# Reading an Antibody Interface, Swap by Swap

The target is citrate lyase acyl carrier protein, from an unclassified Desulfovibrio.

Target sequence: MHLSKIGEAGSAERGDILVTVTPAQEAGIQVELTGKPVILKQFGRQIKELIAETAAKSGVQHALISAKDGGALDCTIKARVRAAIQRAV

Starting antibody, heavy and light variable domains, each numbered sequentially from its first residue: VH: EVQLVESGGGLVQPGGSLRLSCAASGFTSDFYNMHWVRQAPGKGLEWVAGIYTNTGVTYYADSVKGRFTISADTSKNTAYLQMNSLRAEDTAVYYCARYKTPGPLGFTYWGQGTLVTVSS VL: DIQMTQSPSSLSASVGDRVTITCRASQFVRDVFLAWYQQKPGKAPKLLIYGASTLQSGVPSRFSGSGSGTDFTLTISSLQPEDFATYYCQQSSTKTWTFGQGTKVEIK

Predicted structure:
């Protein structure tokens, strides 16, 4: 999959996640996550893994994914990641 | 559209400090990144520093590492450049610039610049 | 860091001429990270081309970009008086944003 621009989906509002997908020179999917400290301490690794896995399943191999979590459920996270990737093609 | 307005430029002695501000306005309140690019009189463009405002991650050109600090206050849609230990070679017009998000990988938006003069 | 070297440093041309400016990167740069800017005296730069070859909205079609890897080209197919400016290439692939030294285009 070829990314040609910056894609973005969602919002940082409560129950949502703002996902920004940027092409990267180097191979791999790098995830940068921000959000409420308590949530990140407990679930941050899991949220990063879900983002990376969703992007990999979409065929992305060279990306930086920045996410600002507002407390999104897993299904919302997946949907925003997929949408941001589609908008980056 | 986003409008970027720099402020805080002026005359300062070598070794002095100055703080630049870049205020963003428009309907895109979630700027993804903000950068400072400078241009010495009669010279080319030189990228100085950048910040990803959602994560706080910062990057610096080697020529300014340890002396300059970029920061942002997203509640005010404003980025800052704190410049310490200023030298004559820091004399330049300082632009702020950012990407359009979503959009191109390139600086779509620029301010009009603020002049910093470092001179005795 | 990736260094960007433009050629020529300056040129003079007549209205209607085809102008070609080259940009060489010291390392491989994926096309998506290569941009071109125009700057007129006393003004901020303006994005012309991104992704090596994609024309920014509002930019006249006489501008085009090509190349890949380490060699990139900006072409103005028929130079106009308003194209008097300095042109910069720029890469963003290594988390440093490196500009070429610039090419000044003067109209005879």

Everything below is computed: a structure prediction model's view of the interface, not a laboratory assay, decides whether a swap counts as better or worse.

## Light CDR-L3 and heavy CDR-H3

The first step is K95T on the light chain, in CDR-L3. In the starting design, which is also the first working design, light Lys95 hydrogen-bonds to the target's Gln30. With threonine there, the antibody is expected to be a weaker binder, and the working design stays as it was. The model offers no trustworthy placement of the variant, so there are no new contacts to read. A likely reason is reach: threonine is polar too, but much shorter than lysine and without its charge.

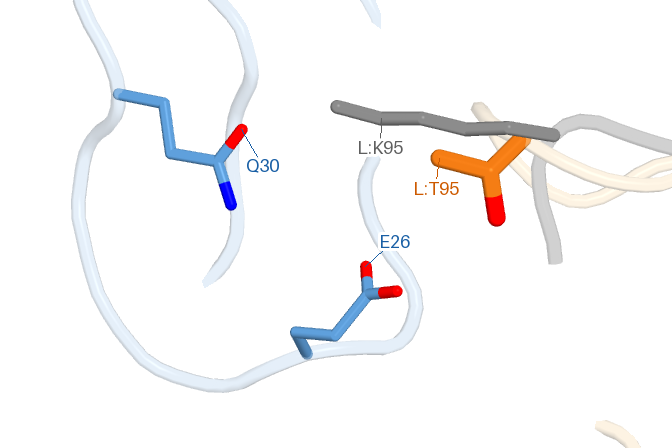
Light K95T, with the old side chain in gray, the new one in orange, and the target's Glu26 and Gln30 in blue. Throughout, dashed lines are the polar contacts of just the one model drawn; the discussion ignores those that don't recur across predictions.

The next step moves to the heavy chain's CDR-H3, with P102I. Heavy Pro102 makes only slight contact with the target's Ile6, Gly7 and Glu8. The variant ranks far lower than the working design and is set aside. Its predicted pose is too uncertain to show what isoleucine would touch. Such light contacts don't explain so large a drop; one possibility is that the loop relies on proline's stiff backbone.

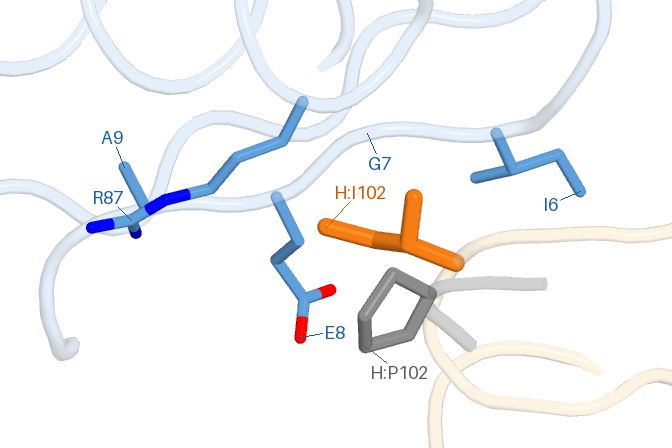
Heavy P102I, laid onto the earlier design's pose, with the target's Ile6, Gly7, Glu8, Ala9 and Arg87.

## Heavy CDR-H1 and CDR-H2

In CDR-H1, the swap is Y32T. Heavy Tyr32 has no steady contact with the target, so this step trades a large aromatic side chain for a small polar one at the edge of the interface. Computed binding is essentially unchanged, and the working design is kept. Heavy Thr32 has no steady contact either, which fits the flat result: little seems to depend on this side chain.

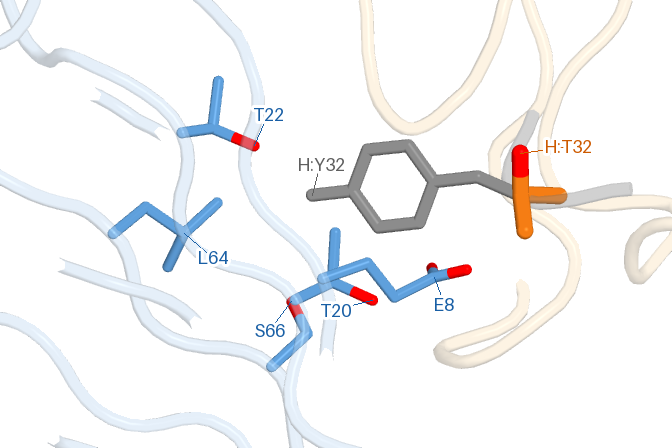
Heavy Y32T, with the target's Glu8, Thr20, Thr22, Leu64 and Ser66.

Y59W, in heavy CDR-H2, replaces one aromatic residue with a bulkier one. Heavy Tyr59 just grazes the target's Glu32. The variant scores level with the working design, which again stays in place. Heavy Trp59 loses even that light touch, while nearby heavy Tyr52 now rests against the target's Leu64. The small loss and small gain may roughly cancel.

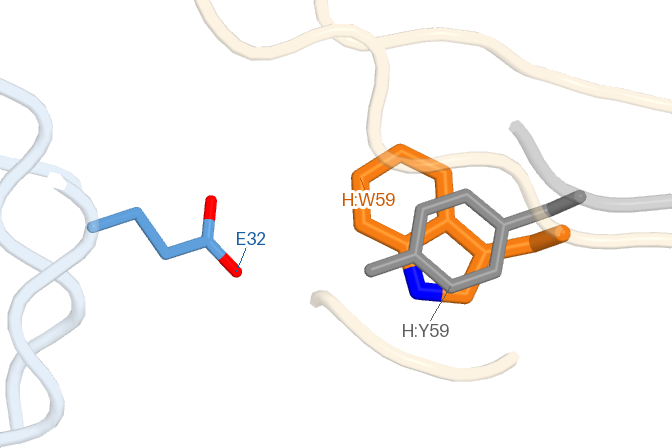
Heavy Y59W, with the target's Glu32.

## Light CDR-L1

Light Arg30, in CDR-L1, is busy. Its side chain hydrogen-bonds to the backbone of the target's Ala24, its own backbone hydrogen-bonds to Gln25, and it lies against Gln25 and His62. The swap is R30T. Computed binding goes down by a large margin, so arginine remains. No dependable pose emerges for the variant. Threonine is probably too short, and it lacks the positive charge, to replace what arginine's long side chain does here.

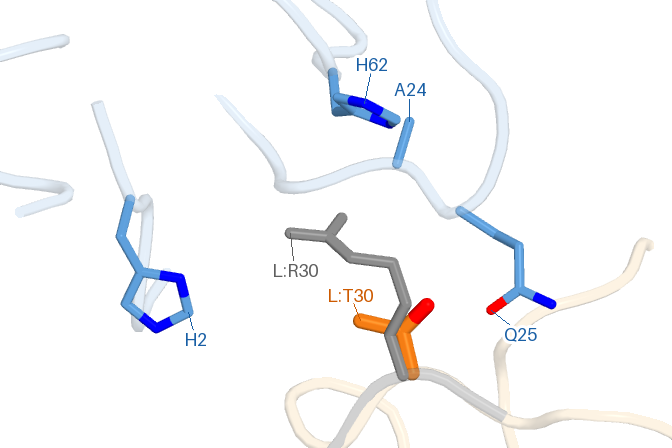
Light R30T, laid onto the earlier design's pose, with the target's His2, Ala24, Gln25 and His62.

Three positions along the same loop, light Phe33 lies against the target's Pro23, Ala24 and Gln25. The swap is F33Y, which keeps the aromatic ring and adds a hydroxyl group. This variant scores far below the working design and is not carried forward. The model can't place it with confidence. The added polar group may be unwelcome in a spot that includes the apolar side chains of Pro23 and Ala24.

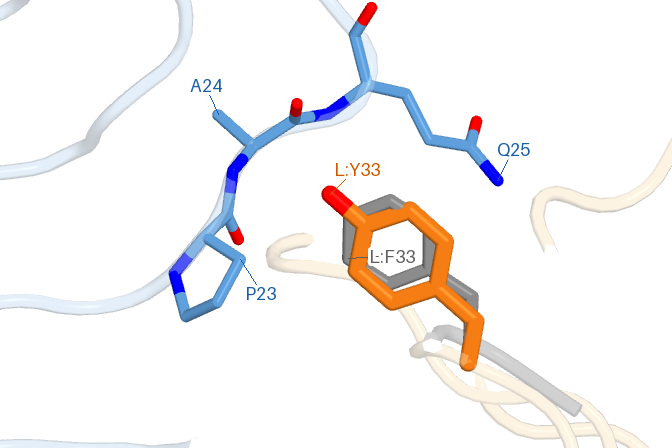
Light F33Y, with the target's Pro23, Ala24 and Gln25.

The same chemical change comes next at the start of the loop: F28Y. Light Phe28 meets the target through its backbone, which hydrogen-bonds to Gln25. With tyrosine, the antibody is expected to be a much weaker binder, and phenylalanine stays. The pose is again unreliable. Since the recorded contact belongs to the backbone, which both residues share, the contacts don't explain why the side chain matters so much.

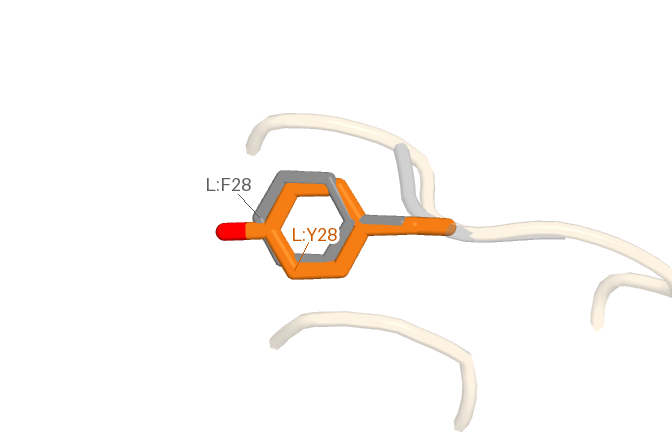
Light F28Y, laid onto the earlier design's pose; no target residue is close enough to be drawn.

## Heavy CDR-H3 and CDR-H2

Heavy Pro102 comes up again, this time as P102V. The starting point is the same: slight contact with the target's Ile6, Gly7 and Glu8. Valine ranks far lower than proline, and the working design doesn't change. No firm pose is available for comparison. Valine is smaller than isoleucine, yet both fall a long way, so bulk alone is a poor explanation; the loss of proline's stiffness would fit both results, though the contacts can't confirm it.

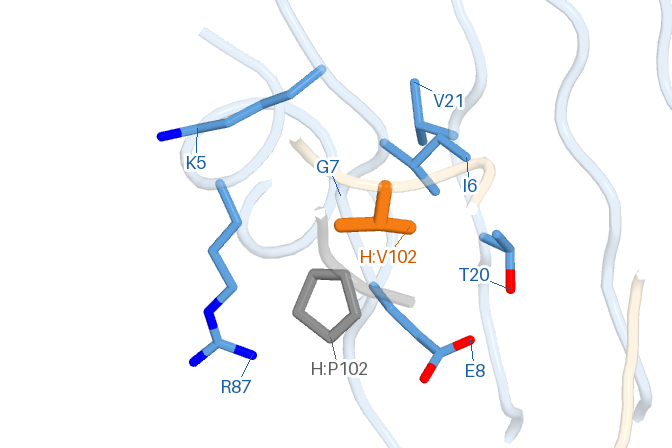
Heavy P102V, laid onto the earlier design's pose, with the target's Lys5, Ile6, Gly7, Glu8, Thr20, Val21 and Arg87.

In CDR-H2, heavy Asn54 brushes the target's Thr34 and Ser66. The swap is N54I, a polar side chain for an apolar one of greater bulk. Computed binding goes up, and heavy Ile54 becomes part of the working design. The new side chain settles against the target's Leu18 and Lys68. Isoleucine probably gains by burying apolar surface against Leu18 and the carbon chain of Lys68, where asparagine has little to offer.

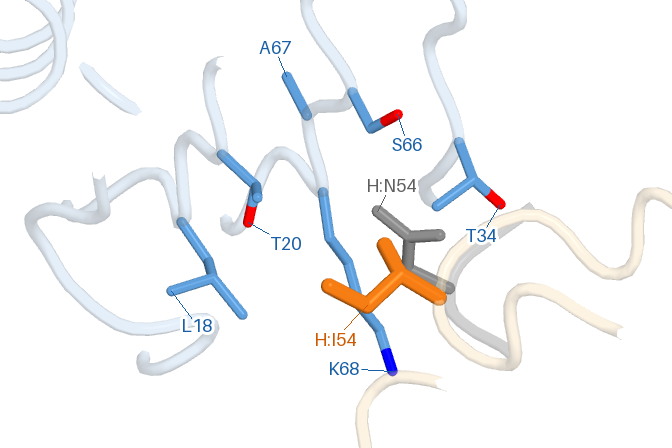
Heavy N54I, with the target's Leu18, Thr20, Thr34, Ser66, Ala67 and Lys68.

## Light CDR-L1, heavy CDR-H3 and light CDR-L3

With heavy Ile54 in place, the next step returns to light Arg30 and tries R30L. Arginine still hydrogen-bonds to Ala24 and Gln25 and lies against Gln25 and His62. The leucine variant is expected to be a far weaker binder, and arginine is kept. The model gives no pose worth interpreting. Leucine has more bulk than threonine but, like it, carries no charge, and it can't form the side-chain hydrogen bond to Ala24's backbone.

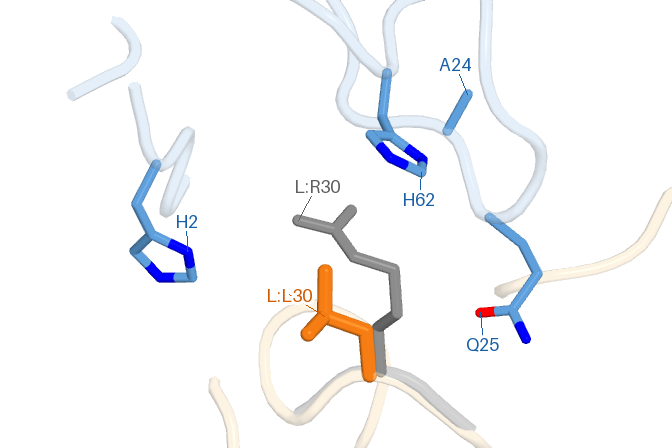
Light R30L, laid onto the earlier design's pose, with the target's His2, Ala24, Gln25 and His62.

Heavy Leu105, in CDR-H3, rests against the target's Lys5, Ile6 and Pro23. The swap is L105K, which puts a positive charge in place of an apolar side chain. The variant scores far below the working design, so leucine stays. Its pose is left unresolved. A charged group is likely to fit poorly beside Ile6 and Pro23, and the target's own Lys5 would tend to repel it.

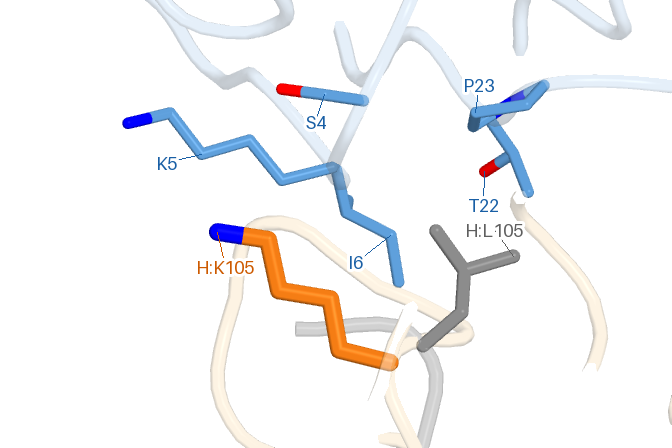
Heavy L105K, laid onto the earlier design's pose, with the target's Ser4, Lys5, Ile6, Thr22 and Pro23.

Back in light CDR-L3, the swap is K95I. In the current working design, light Lys95 has only a faint contact with the target's Gln30. Computed binding drops steeply with isoleucine, and lysine is retained. The variant has no reliable pose. Isoleucine cannot hydrogen-bond through its side chain, so it can't recover the link to Gln30 seen in the starting design, although so faint a contact hardly accounts for the size of the fall.

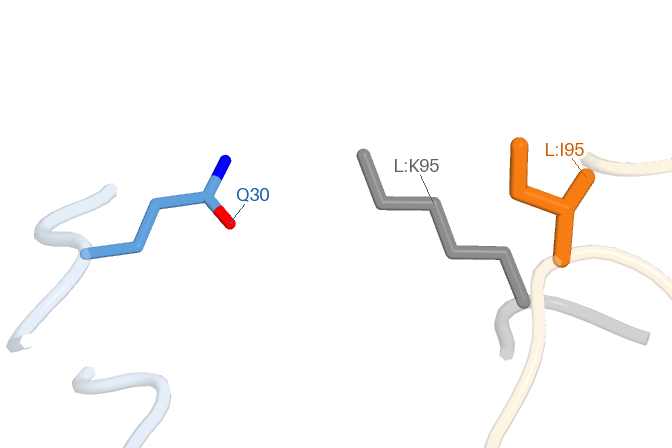
Light K95I, laid onto the earlier design's pose, with the target's Gln30.

## Light CDR-L1 and CDR-L3

Light Phe33 is the next position to change, now by F33I. The phenylalanine still covers Pro23, Ala24 and Gln25; isoleucine is apolar too, but smaller and not aromatic. The variant ranks far higher, and light Ile33 joins heavy Ile54 in the working design. Light Ile33 itself keeps only Gln25. Around it, light Ile2 now rests against Gln25, light Thr94 against Ala24, and heavy Thr55 hydrogen-bonds to Glu32, while heavy Ile54 lets go of Leu18. The smaller side chain may allow neighbors to come closer.

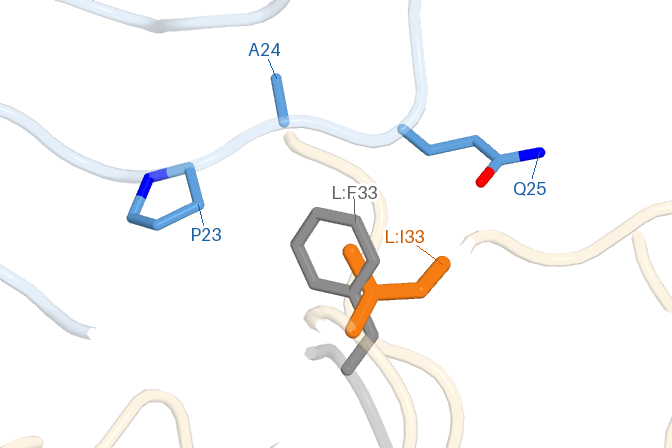
Light F33I, with the target's Pro23, Ala24 and Gln25.

Light Ser93, in CDR-L3, lightly touches the target's Gln25 and Glu26. The swap is S93L, a small polar residue for a larger apolar one. The antibody is expected to be a much weaker binder, and serine stays. Light Leu93 does lie against Gln25, but light Ile2 loses its own contact there. The bulkier side chain may be displacing a neighbor, though that exchange alone doesn't explain so large a loss.

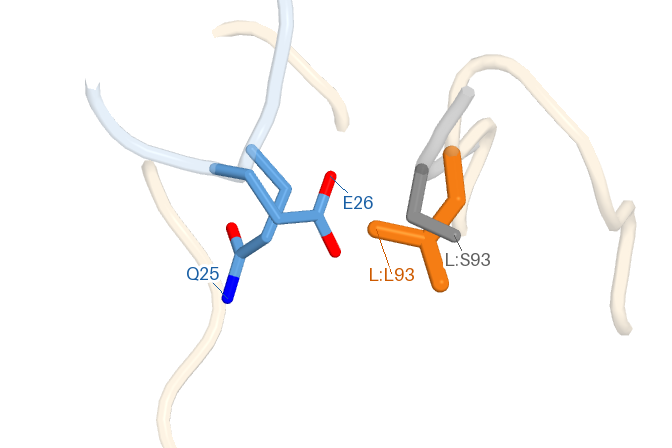
Light S93L, with the target's Gln25 and Glu26.

## Heavy CDR-H2

Heavy Ile54, which lies against the target's Lys68 in the working design, is now the site of I54P. Proline is also apolar, but smaller and more rigid. The variant ranks lower, and isoleucine is kept. Heavy Pro54 only skims Thr34, while heavy Tyr32 picks up contact with Leu18. That gain doesn't make up for the loss, probably because proline offers less side chain to cover Lys68.

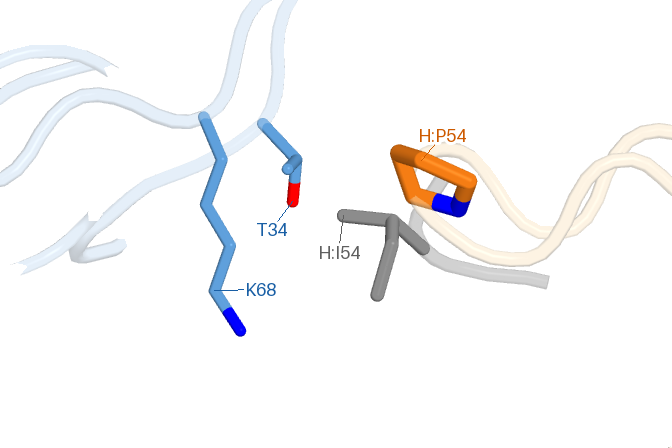
Heavy I54P, with the target's Thr34 and Lys68.

Heavy Val57 rests against the target's Glu32, and the swap is V57R, which sets a positive charge near a negative one. The result is a tie: computed binding barely moves, and valine remains in the working design. Heavy Arg57 has only a light touch on Glu32. Opposite charges should attract, but the contacts show no sign of a firm pairing here.

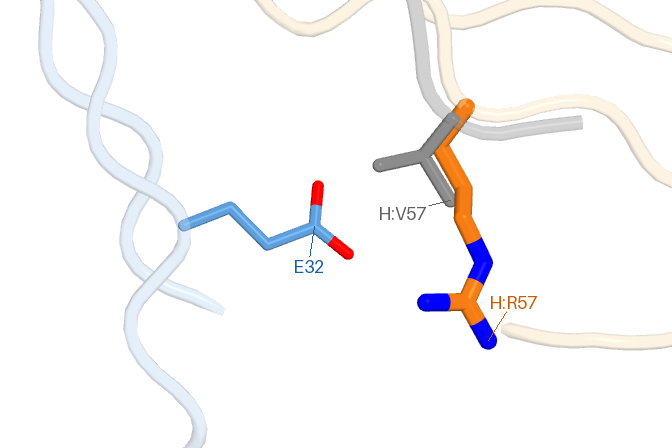
Heavy V57R, with the target's Glu32.

The best design is therefore the start plus two swaps, heavy N54I and light F33I, and it is predicted to bind far better than the start. Whether it binds in reality is unknown.

Final design: VH: EVQLVESGGGLVQPGGSLRLSCAASGFTSDFYNMHWVRQAPGKGLEWVAGIYTITGVTYYADSVKGRFTISADTSKNTAYLQMNSLRAEDTAVYYCARYKTPGPLGFTYWGQGTLVTVSS VL: DIQMTQSPSSLSASVGDRVTITCRASQFVRDVILAWYQQKPGKAPKLLIYGASTLQSGVPSRFSGSGSGTDFTLTISSLQPEDFATYYCQQSSTKTWTFGQGTKVEIK

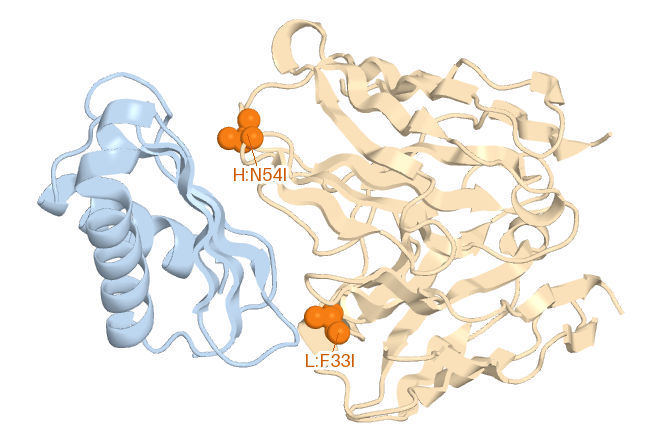
The whole final complex, with the target in pale blue, the binder in pale orange, and the side chains that differ from the start as orange spheres.

## What this target wants from a binder

On the light chain, the predictions favor a long, positively charged arginine at position 30, reaching Ala24, Gln25 and His62; neither a short polar nor an apolar substitute holds up. Position 33 favors a compact apolar side chain: isoleucine does far better than phenylalanine, and tyrosine far worse. Phenylalanine is preferred to tyrosine at 28, for reasons the contacts leave open. Lysine is the best residue tried at 95, even though its contact with Gln30 is not a lasting one, and small serine is better than leucine at 93.

On the heavy chain, position 54 favors isoleucine, which covers Lys68 better than proline and improves on asparagine. Position 105 wants an apolar residue against Ile6 and Pro23, and a positive charge there is to be avoided. Proline at 102 is best left alone, since both branched apolar replacements fall far behind. Heavy Tyr99 and Gly103 also meet Ile6, the latter backbone to backbone, but neither is tested here. Positions 32, 57 and 59 look tolerant of the single swap tried at each, so they promise less than the light chain's contacts around Gln25.